# Side-chain changes in a minibinder against a Veillonella transglycosylase SLT domain

The binder covered a largely helical surface of a transglycosylase SLT domain-containing protein from Veillonella, where aromatic and other nonpolar side chains lay among charged residues and accessible backbone groups. All structures were computed, and every verdict on binding came from a predicted rating of the interface rather than a measurement.

Target sequence: MKGSTFLAWCMIILGWYYFAVGEPYLARTYAYPLEHSATVYAAAQANKVPYSLVAGVILAESKFNEHAESAPGALGLMQLMPETAHWIAEQMNEPKLTDNDIKEPDTNIKLGTWYLAYLLNEFKGNKVLALAAYNAGRGHVEEWMTQYGWGDDFDNIEDIPFAETREYVTAVLKNQEKYESLYAGDAAQQ

Starting binder, 66 residues: QLSAAERDRLYRQAFAQATIDKREYFRLDRLVIAGRITPAQRAERRRLYYALDALDRGMAELVAMQ

Co-folded model of the target and the binder:
């Protein structure tokens, strides 16, 4: 084998190794972490929502940083406003929670996942409407559906009035797709 | 003709106000769900709906100026 042919094969093998092994490892480690995975899987299963959607919301809301303050007053990994978190806890027949209780990762994921499932049910399984409601509020989405004549099959993210909400829905759907791709083997071993 | 510092200051003010208004809007929406909203509260909820829309438009304009 000539020296130039050997070097060419080495570069091809290194390229294939990076694409097949290196890049997915870096993506899971740095771009799409799945911290608190046991809680995410359990909450997702209990509420019959995909774990990848829950992880996608956490990434968009806090990047898995339990100390994130994306909006003033929003609490924890899933960025629940205190009043929303208390209402969720009441619906779940949970004891009265403090703001510090709500910030705890396991509690926050449990409450936020329940809320996500509630919104999915409210909007008949429509992820676009449910995610818009998670970010902008259920009332806004219902008023938009009335005002603009959106049906239950609405999917035109670009028609959502709030720029922040359009970006949010787009980001969560992209995140969900990435989590499904990167973590399929782990999720199958649940 | 706002400076970059002025645009950032106005954006943060609008964002803070939107957070306050969102909190109250969500609270009033819970009263709608419970069937316990008063006519005055329903009027305030509608006012907040339009106020939040105006804040969102204003923030979008400030971003577009960059």
């Amino acid at each position: 084998m000539k020296g130039s042919t050997f070097l060419a094969w080495c570069m091809i093998i290194l390229g294939w190794y990076y694409f097949a092994v290196g890049e997915p490892y870096l993506a899971r480690t740095y771009a799409y972490p799945l911290e608190h995975s046991a809680t995410v899987y359990a909450a997702a299963q209990a509420n019959k929502v995909p774990y990848s959607l829950v992880a996608g919301v956490i990434l968009a809301e806090s990047k898995f940083n339990e100390h994130a303050e994306s909006a003033p007053g929003a609490l924890g990994l899933m960025q629940l406003m205190p009043e929303t978190a208390h209402w969720i806890a009441e619906q779940m027949n949970e004891p009265k929670l403090t703001d510090n209780d709500i910030k705890e990762p396991d509690t926050n994921i449990k409450l936020g996942t329940w809320y996500l499932a509630y919104l999915l049910n409210e909007f008949k399984g429509n992820k676009v409407l449910a995610l818009a409601a998670y970010n902008a509020g259920r009332g806004h989405v219902e008023e938009w559906m009335t005002q603009y004549g959106w049906g239950d099959d609405f999917d035109n993210i670009e028609d959502i009035p709030f720029a922040e909400t359009r970006e949010y829905v787009t980001a969560v759907l992209k995140n969900q797709e990435k989590y499904e791709s990167l973590y399929a083997g782990d999720a199958a071993q649940q | 003709q706002l400076s970059a510092a002025e645009r950032d200051r106005l954006y943060r003010q609008a964002f803070a106000q939107a957070t306050i208004d969102k909190r109250e809007y969500f609270r009033l929406d819970r009263l709608v769900i419970a069937g316990r909203i008063t006519p005055a509260q329903r009027a305030e909820r509608r006012r907040l709906y339009y106020a939040l829309d105006a804040l969102d438009r204003g923030m979008a304009e400030l971003v577009a100026m960059q």

On binder helix 1, Lys22, Arg23 and Asp29 formed salt bridges with target Glu164, Glu83 and Arg138, respectively, while Phe26 lay against target Ala136 and Gly137. Helix 2 covered the target's His140 to Gln147 segment and reached its Phe162. Each mutant was made from, and compared with, the best design so far, termed the incumbent.

## Y49L

The Y49L change in helix 2 was predicted to be damaging. Binder Tyr49 had rested against target His140, Glu143 and Trp144 and hydrogen-bonded to Gln147. The mutant could not be placed reliably, possibly because leucine lacks both the broad ring and the hydroxyl. The starting design remained the incumbent.

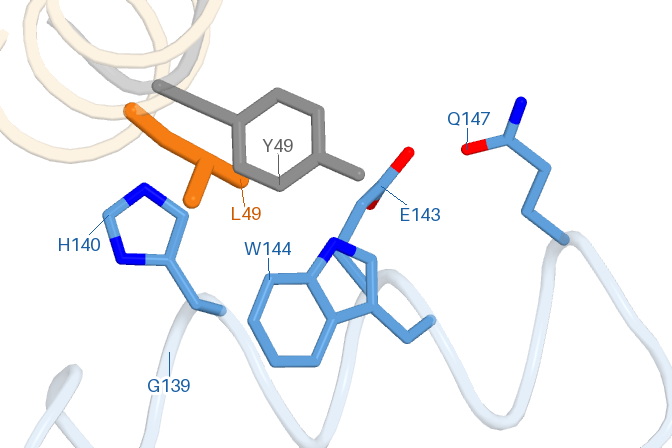
Y49L is shown with the old side chain in gray, the new one in orange, and target residues including His140, Glu143, Trp144 and Gln147 in blue. In every panel, a dashed line is a polar contact in that particular model; a bond that most other predictions lack is treated as absent in the text.

## R23S and I33Q

Predicted affinity fell with R23S and I33Q in helix 1, and neither was kept. Binder Arg23 had touched target Met81 and paired with Glu83, while binder Ile33 had lain against target Arg138. Both polar replacements offer less nonpolar surface, but the mutant's binding mode was uncertain and their effects could not be separated.

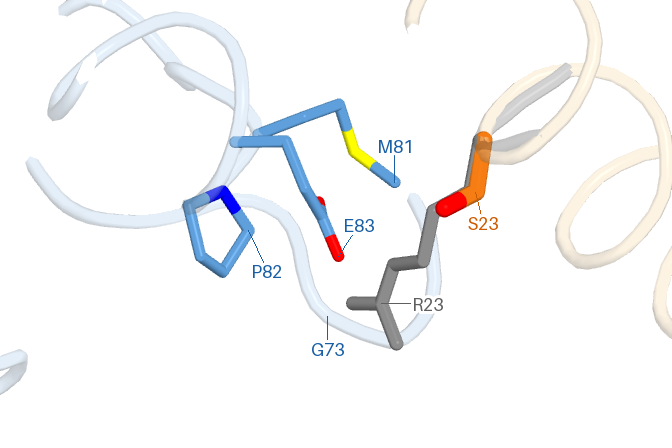
R23S is overlaid on the earlier pose beside target Met81, Pro82 and Glu83.

## K22L and D56T

Combining K22L in helix 1 with D56T in helix 2 lowered predicted affinity, so the incumbent stood. Binder Lys22 had paired with target Glu164, and binder Asp56 had contacted target Phe162 and hydrogen-bonded to the Ala163 backbone. No dependable complex emerged. Leucine cannot form a salt bridge and threonine lacks a carboxylate, so either change could have contributed.

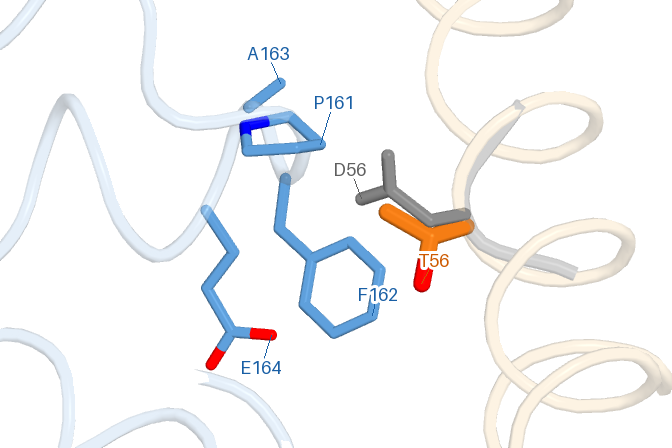
D56T is superimposed on the earlier pose near target Phe162 and Ala163.

## D29E

The helix 1 change D29E was predicted to be damaging and was discarded. Binder Asp29 had formed a salt bridge with target Arg138, whereas the mutant had no trustworthy placement. Because glutamate preserves the charge, its extra methylene was the likely difficulty.

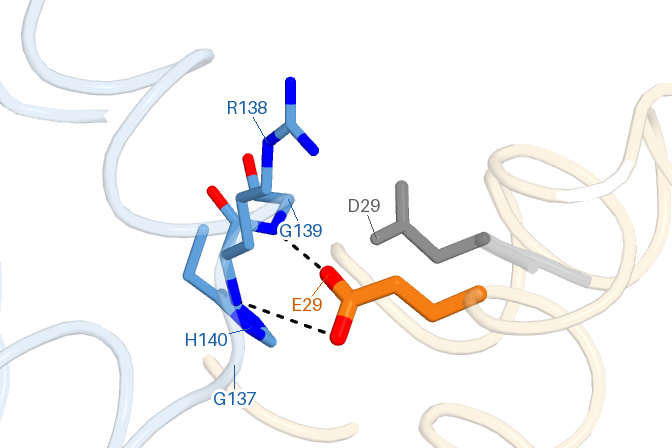
D29E appears beside target Gly137, Arg138, Gly139 and His140.

## F15D

With F15D in helix 1, predicted affinity fell, and phenylalanine was retained. Binder Phe15 had only grazed target Pro72, and the mutant's position on the target was unresolved. So marginal a contact did not explain the result.

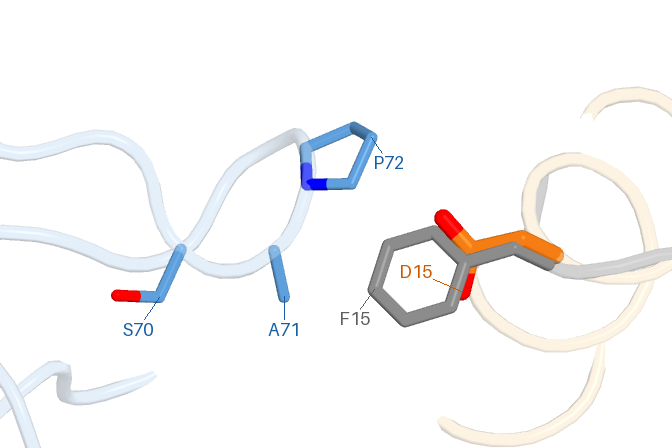
F15D is laid over the earlier pose near target Ser70, Ala71 and Pro72.

## R30G

Predicted affinity rose with R30G in helix 1, and this mutant became the incumbent. Binder Arg30 had leaned on target Trp87, whereas glycine made no persistent contact. Elsewhere, binder Lys22 gained a hydrogen bond to the target's Asn135 backbone, and binder Phe26 gained contacts with target Met81 and Asn135. In helix 2, Arg45, Tyr49 and Leu52 lost their respective contacts with target Glu143, Trp144 and His140. Removing the long side chain may have let helix 1 settle more favorably, at some expense to helix 2.

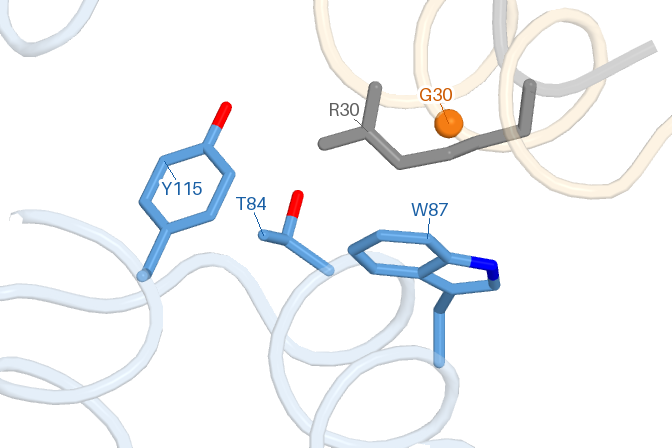
R30G is shown with target Thr84, Trp87 and Tyr115.

## D29E and I33R

Together, D29E and I33R in helix 1 were predicted to be damaging, and both were dropped. Binder Glu29 touched target Gly137 and hydrogen-bonded to the Arg138 and Gly139 backbone, replacing the salt bridge to Arg138. Binder Ile33 had contacted target Trp87 and Arg138; arginine kept Trp87 but turned to Thr84, forming a hydrogen bond. The binder also lost the Lys22 bond to the target's Asn135 backbone, the Phe26 contact with that residue, and an Arg36 salt bridge to target Glu90. These losses may have outweighed the new bonds.

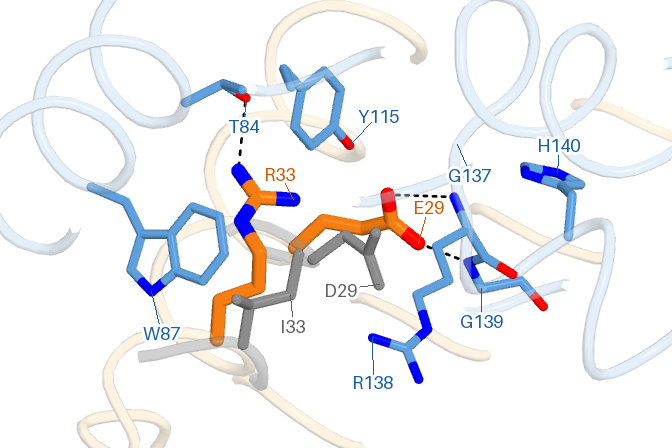
I33R and D29E appear with target Thr84, Trp87, Gly137, Arg138 and Gly139.

## D56Q

The D56Q change in helix 2 reduced predicted affinity and was not adopted. Like binder Asp56, glutamine lay against target Phe162, but it missed the hydrogen bond to the Ala163 backbone. This suggested that the short carboxylate was well placed to accept a bond from a backbone amide.

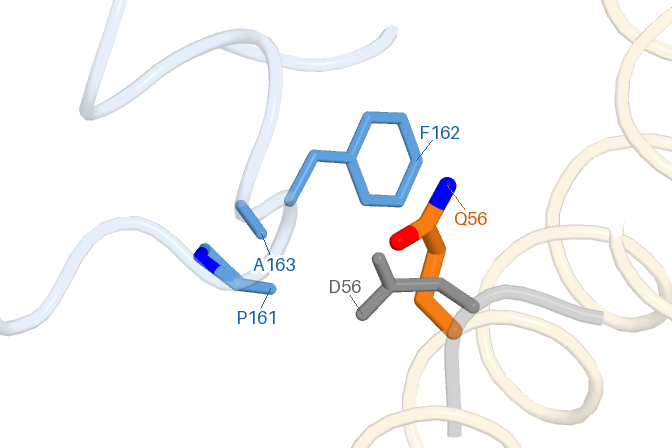
D56Q is shown beside target Pro161, Phe162 and Ala163.

## A18Y

The A18Y change in helix 1 was predicted to be strongly advantageous and joined R30G in the incumbent. Binder Ala18 had made no lasting contact, whereas tyrosine reached target Phe162 and hydrogen-bonded to Glu164. The gain probably arose because one side chain could offer a ring to an aromatic neighbor and a hydroxyl to an acidic one.

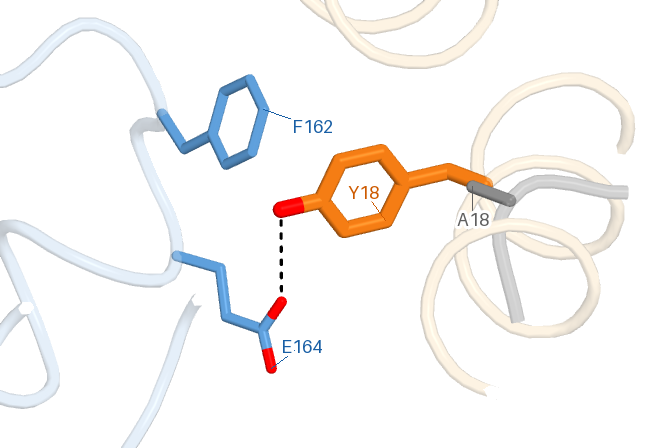
A18Y is shown with target Phe162 and Glu164.

## K22A and Y49R

Predicted affinity fell sharply with K22A in helix 1 and Y49R in helix 2, leaving the incumbent in place. Binder Lys22 had paired with target Glu164 and hydrogen-bonded to both the backbone and side chain of Asn135. Binder Tyr49 had covered target His140 and Glu143 and bonded to Gln147. The mutant yielded no credible arrangement, perhaps because an anchor on each helix was removed at once.

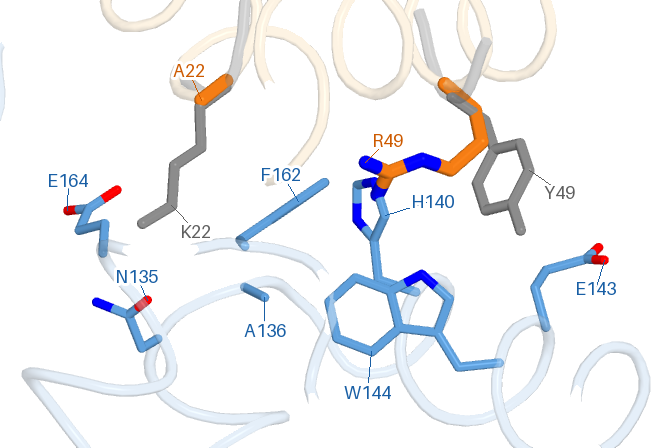
Y49R and K22A are overlaid on the earlier pose near target Asn135, His140, Glu143 and Glu164.

## R23L and F26L

A large rise in predicted affinity accompanied R23L and F26L in helix 1, and both were carried forward. Binder Arg23 had contacted target Pro72 and Met81; leucine kept only Pro72. Binder Leu26 retained phenylalanine's contacts with target Met81 and Ala136 but released Gly137, which binder Asp29 now touched.

Salt bridges from binder Asp29 to target Arg138 and from binder Arg46 to target Glu143 disappeared, as did a close approach of like charges between binder Arg45 and target Arg138. Compact aliphatic side chains may have fitted this nonpolar patch better, although neither change could be credited alone.

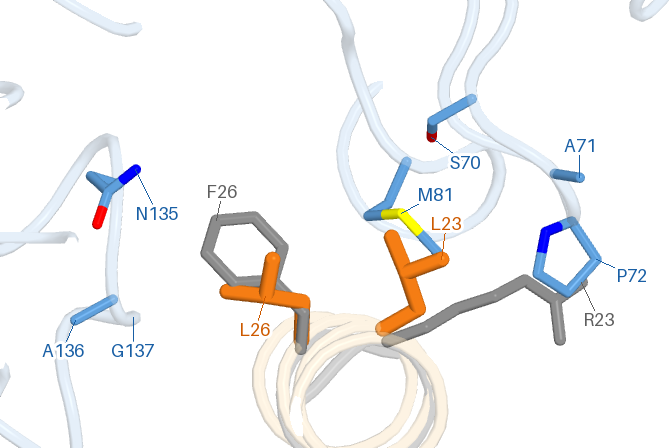
F26L and R23L appear with target Pro72, Met81, Ala136 and Gly137.

## L31I and D56Y

The pairing of L31I in helix 1 with D56Y in helix 2 was predicted to be damaging and was set aside. Binder residue 31 touched target Glu83 in either form. Binder Tyr56 contacted target Pro161 as well as Phe162 but lacked aspartate's bond to the Ala163 backbone, and binder Tyr18 no longer packed against target Glu164. The parallel with D56Q pointed to the missing bond, without excluding an effect of L31I.

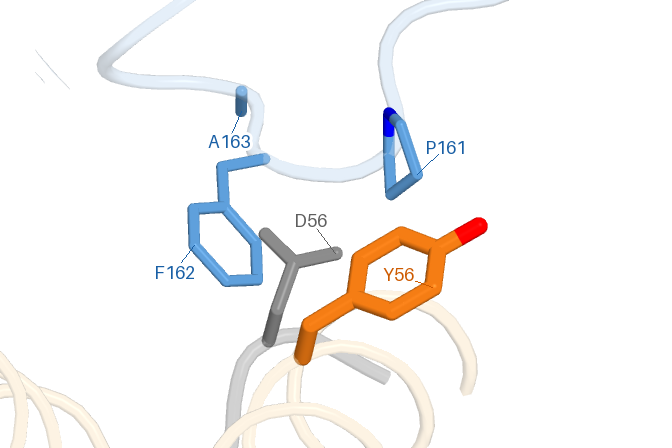
D56Y is shown near target Pro161, Phe162 and Ala163.

## L23P

The L23P change in helix 1 was predicted to be tolerated, leaving modelled affinity about level, and the incumbent kept leucine. Both residues rested against target Pro72. A modest nonpolar contact apparently sufficed here, despite proline's tendency to disturb helices.

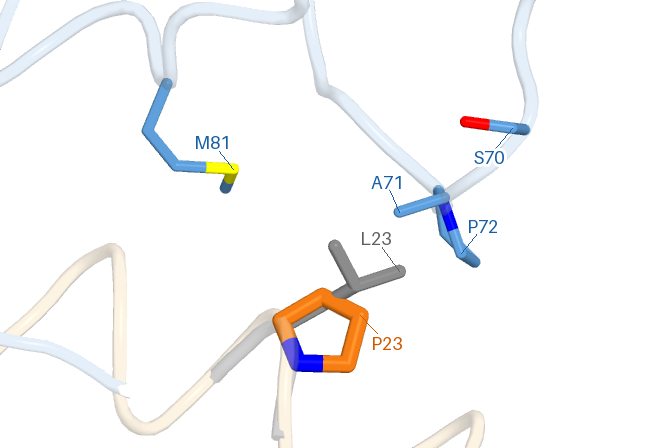
L23P appears beside target Ser70, Ala71, Pro72 and Met81.

## R27M

With R27M in helix 1, predicted affinity fell steeply, and arginine was retained. Binder Arg27 had lain along target Glu83 and formed a salt bridge with it. Methionine found no stable partner, the binder shifted, and its Leu26 lost contact with target Met81. The charge pair therefore seemed to hold this helix in position.

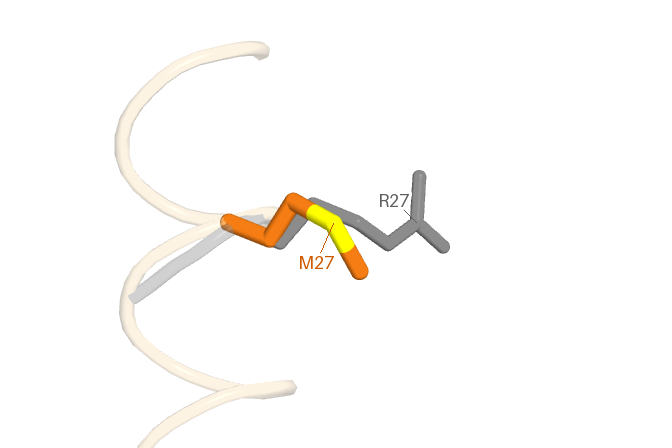
R27M is shown with the old binder laid onto the new pose and no target residue near enough to draw.

## R27N and D29S

The helix 1 changes R27N and D29S were together predicted to be severely damaging, and neither was kept. Binder Arg27 had paired with target Glu83, while binder Asp29 had touched target Gly137 and hydrogen-bonded to the Arg138 and Gly139 backbone. The mutant could not be positioned with confidence. Given R27M, losing arginine might have been enough, so serine's contribution remained unknown.

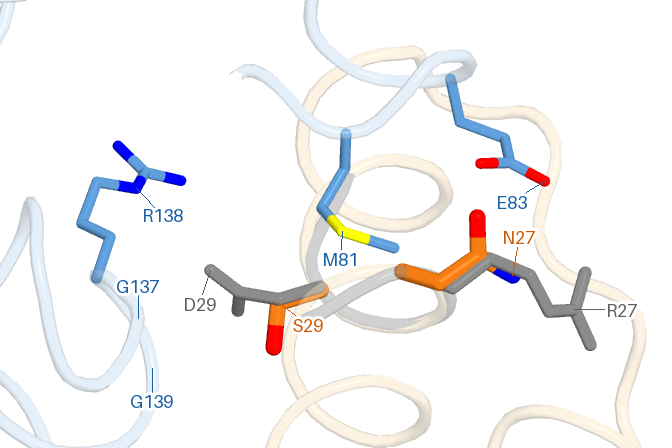
D29S and R27N are superimposed on the earlier pose near target Glu83, Gly137, Arg138 and Gly139.

## The design with A18Y, R23L, F26L and R30G

The best design overall carried these four changes. Its interface was modelled confidently, and its predicted affinity was far above that of the starting binder.

Final binder: QLSAAERDRLYRQAFAQYTIDKLEYLRLDGLVIAGRITPAQRAERRRLYYALDALDRGMAELVAMQ

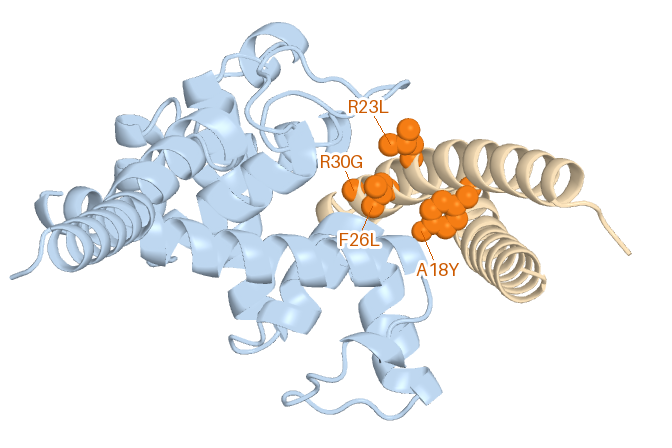
The whole final complex is shown with the target in pale blue, the binder in pale orange, and side chains that differ from the start as orange spheres.

On binder helix 1, the predictions favored tyrosine at 18 against target Phe162 and Glu164, arginine at 27 for target Glu83, and a short carboxylate at 29 beside the target's Arg138 and Gly139 backbone. Lysine at 22 linked target Asn135 and Glu164, although it was changed only in double mutants. Compact nonpolar residues at 23 and 26 were favored as a pair over target Pro72, Met81 and Ala136, and glycine was preferred to arginine at 30. On helix 2, the predictions favored tyrosine at 49 for target His140, Glu143 and Gln147, and aspartate at 56 for the target's Ala163 backbone.

They argued against removing the binder's charge at 27, lengthening its Asp29, replacing its Tyr49 or Asp56, or placing aspartate at 15. Polar replacements at 33 also appeared unfavorable, though they were examined only alongside other changes.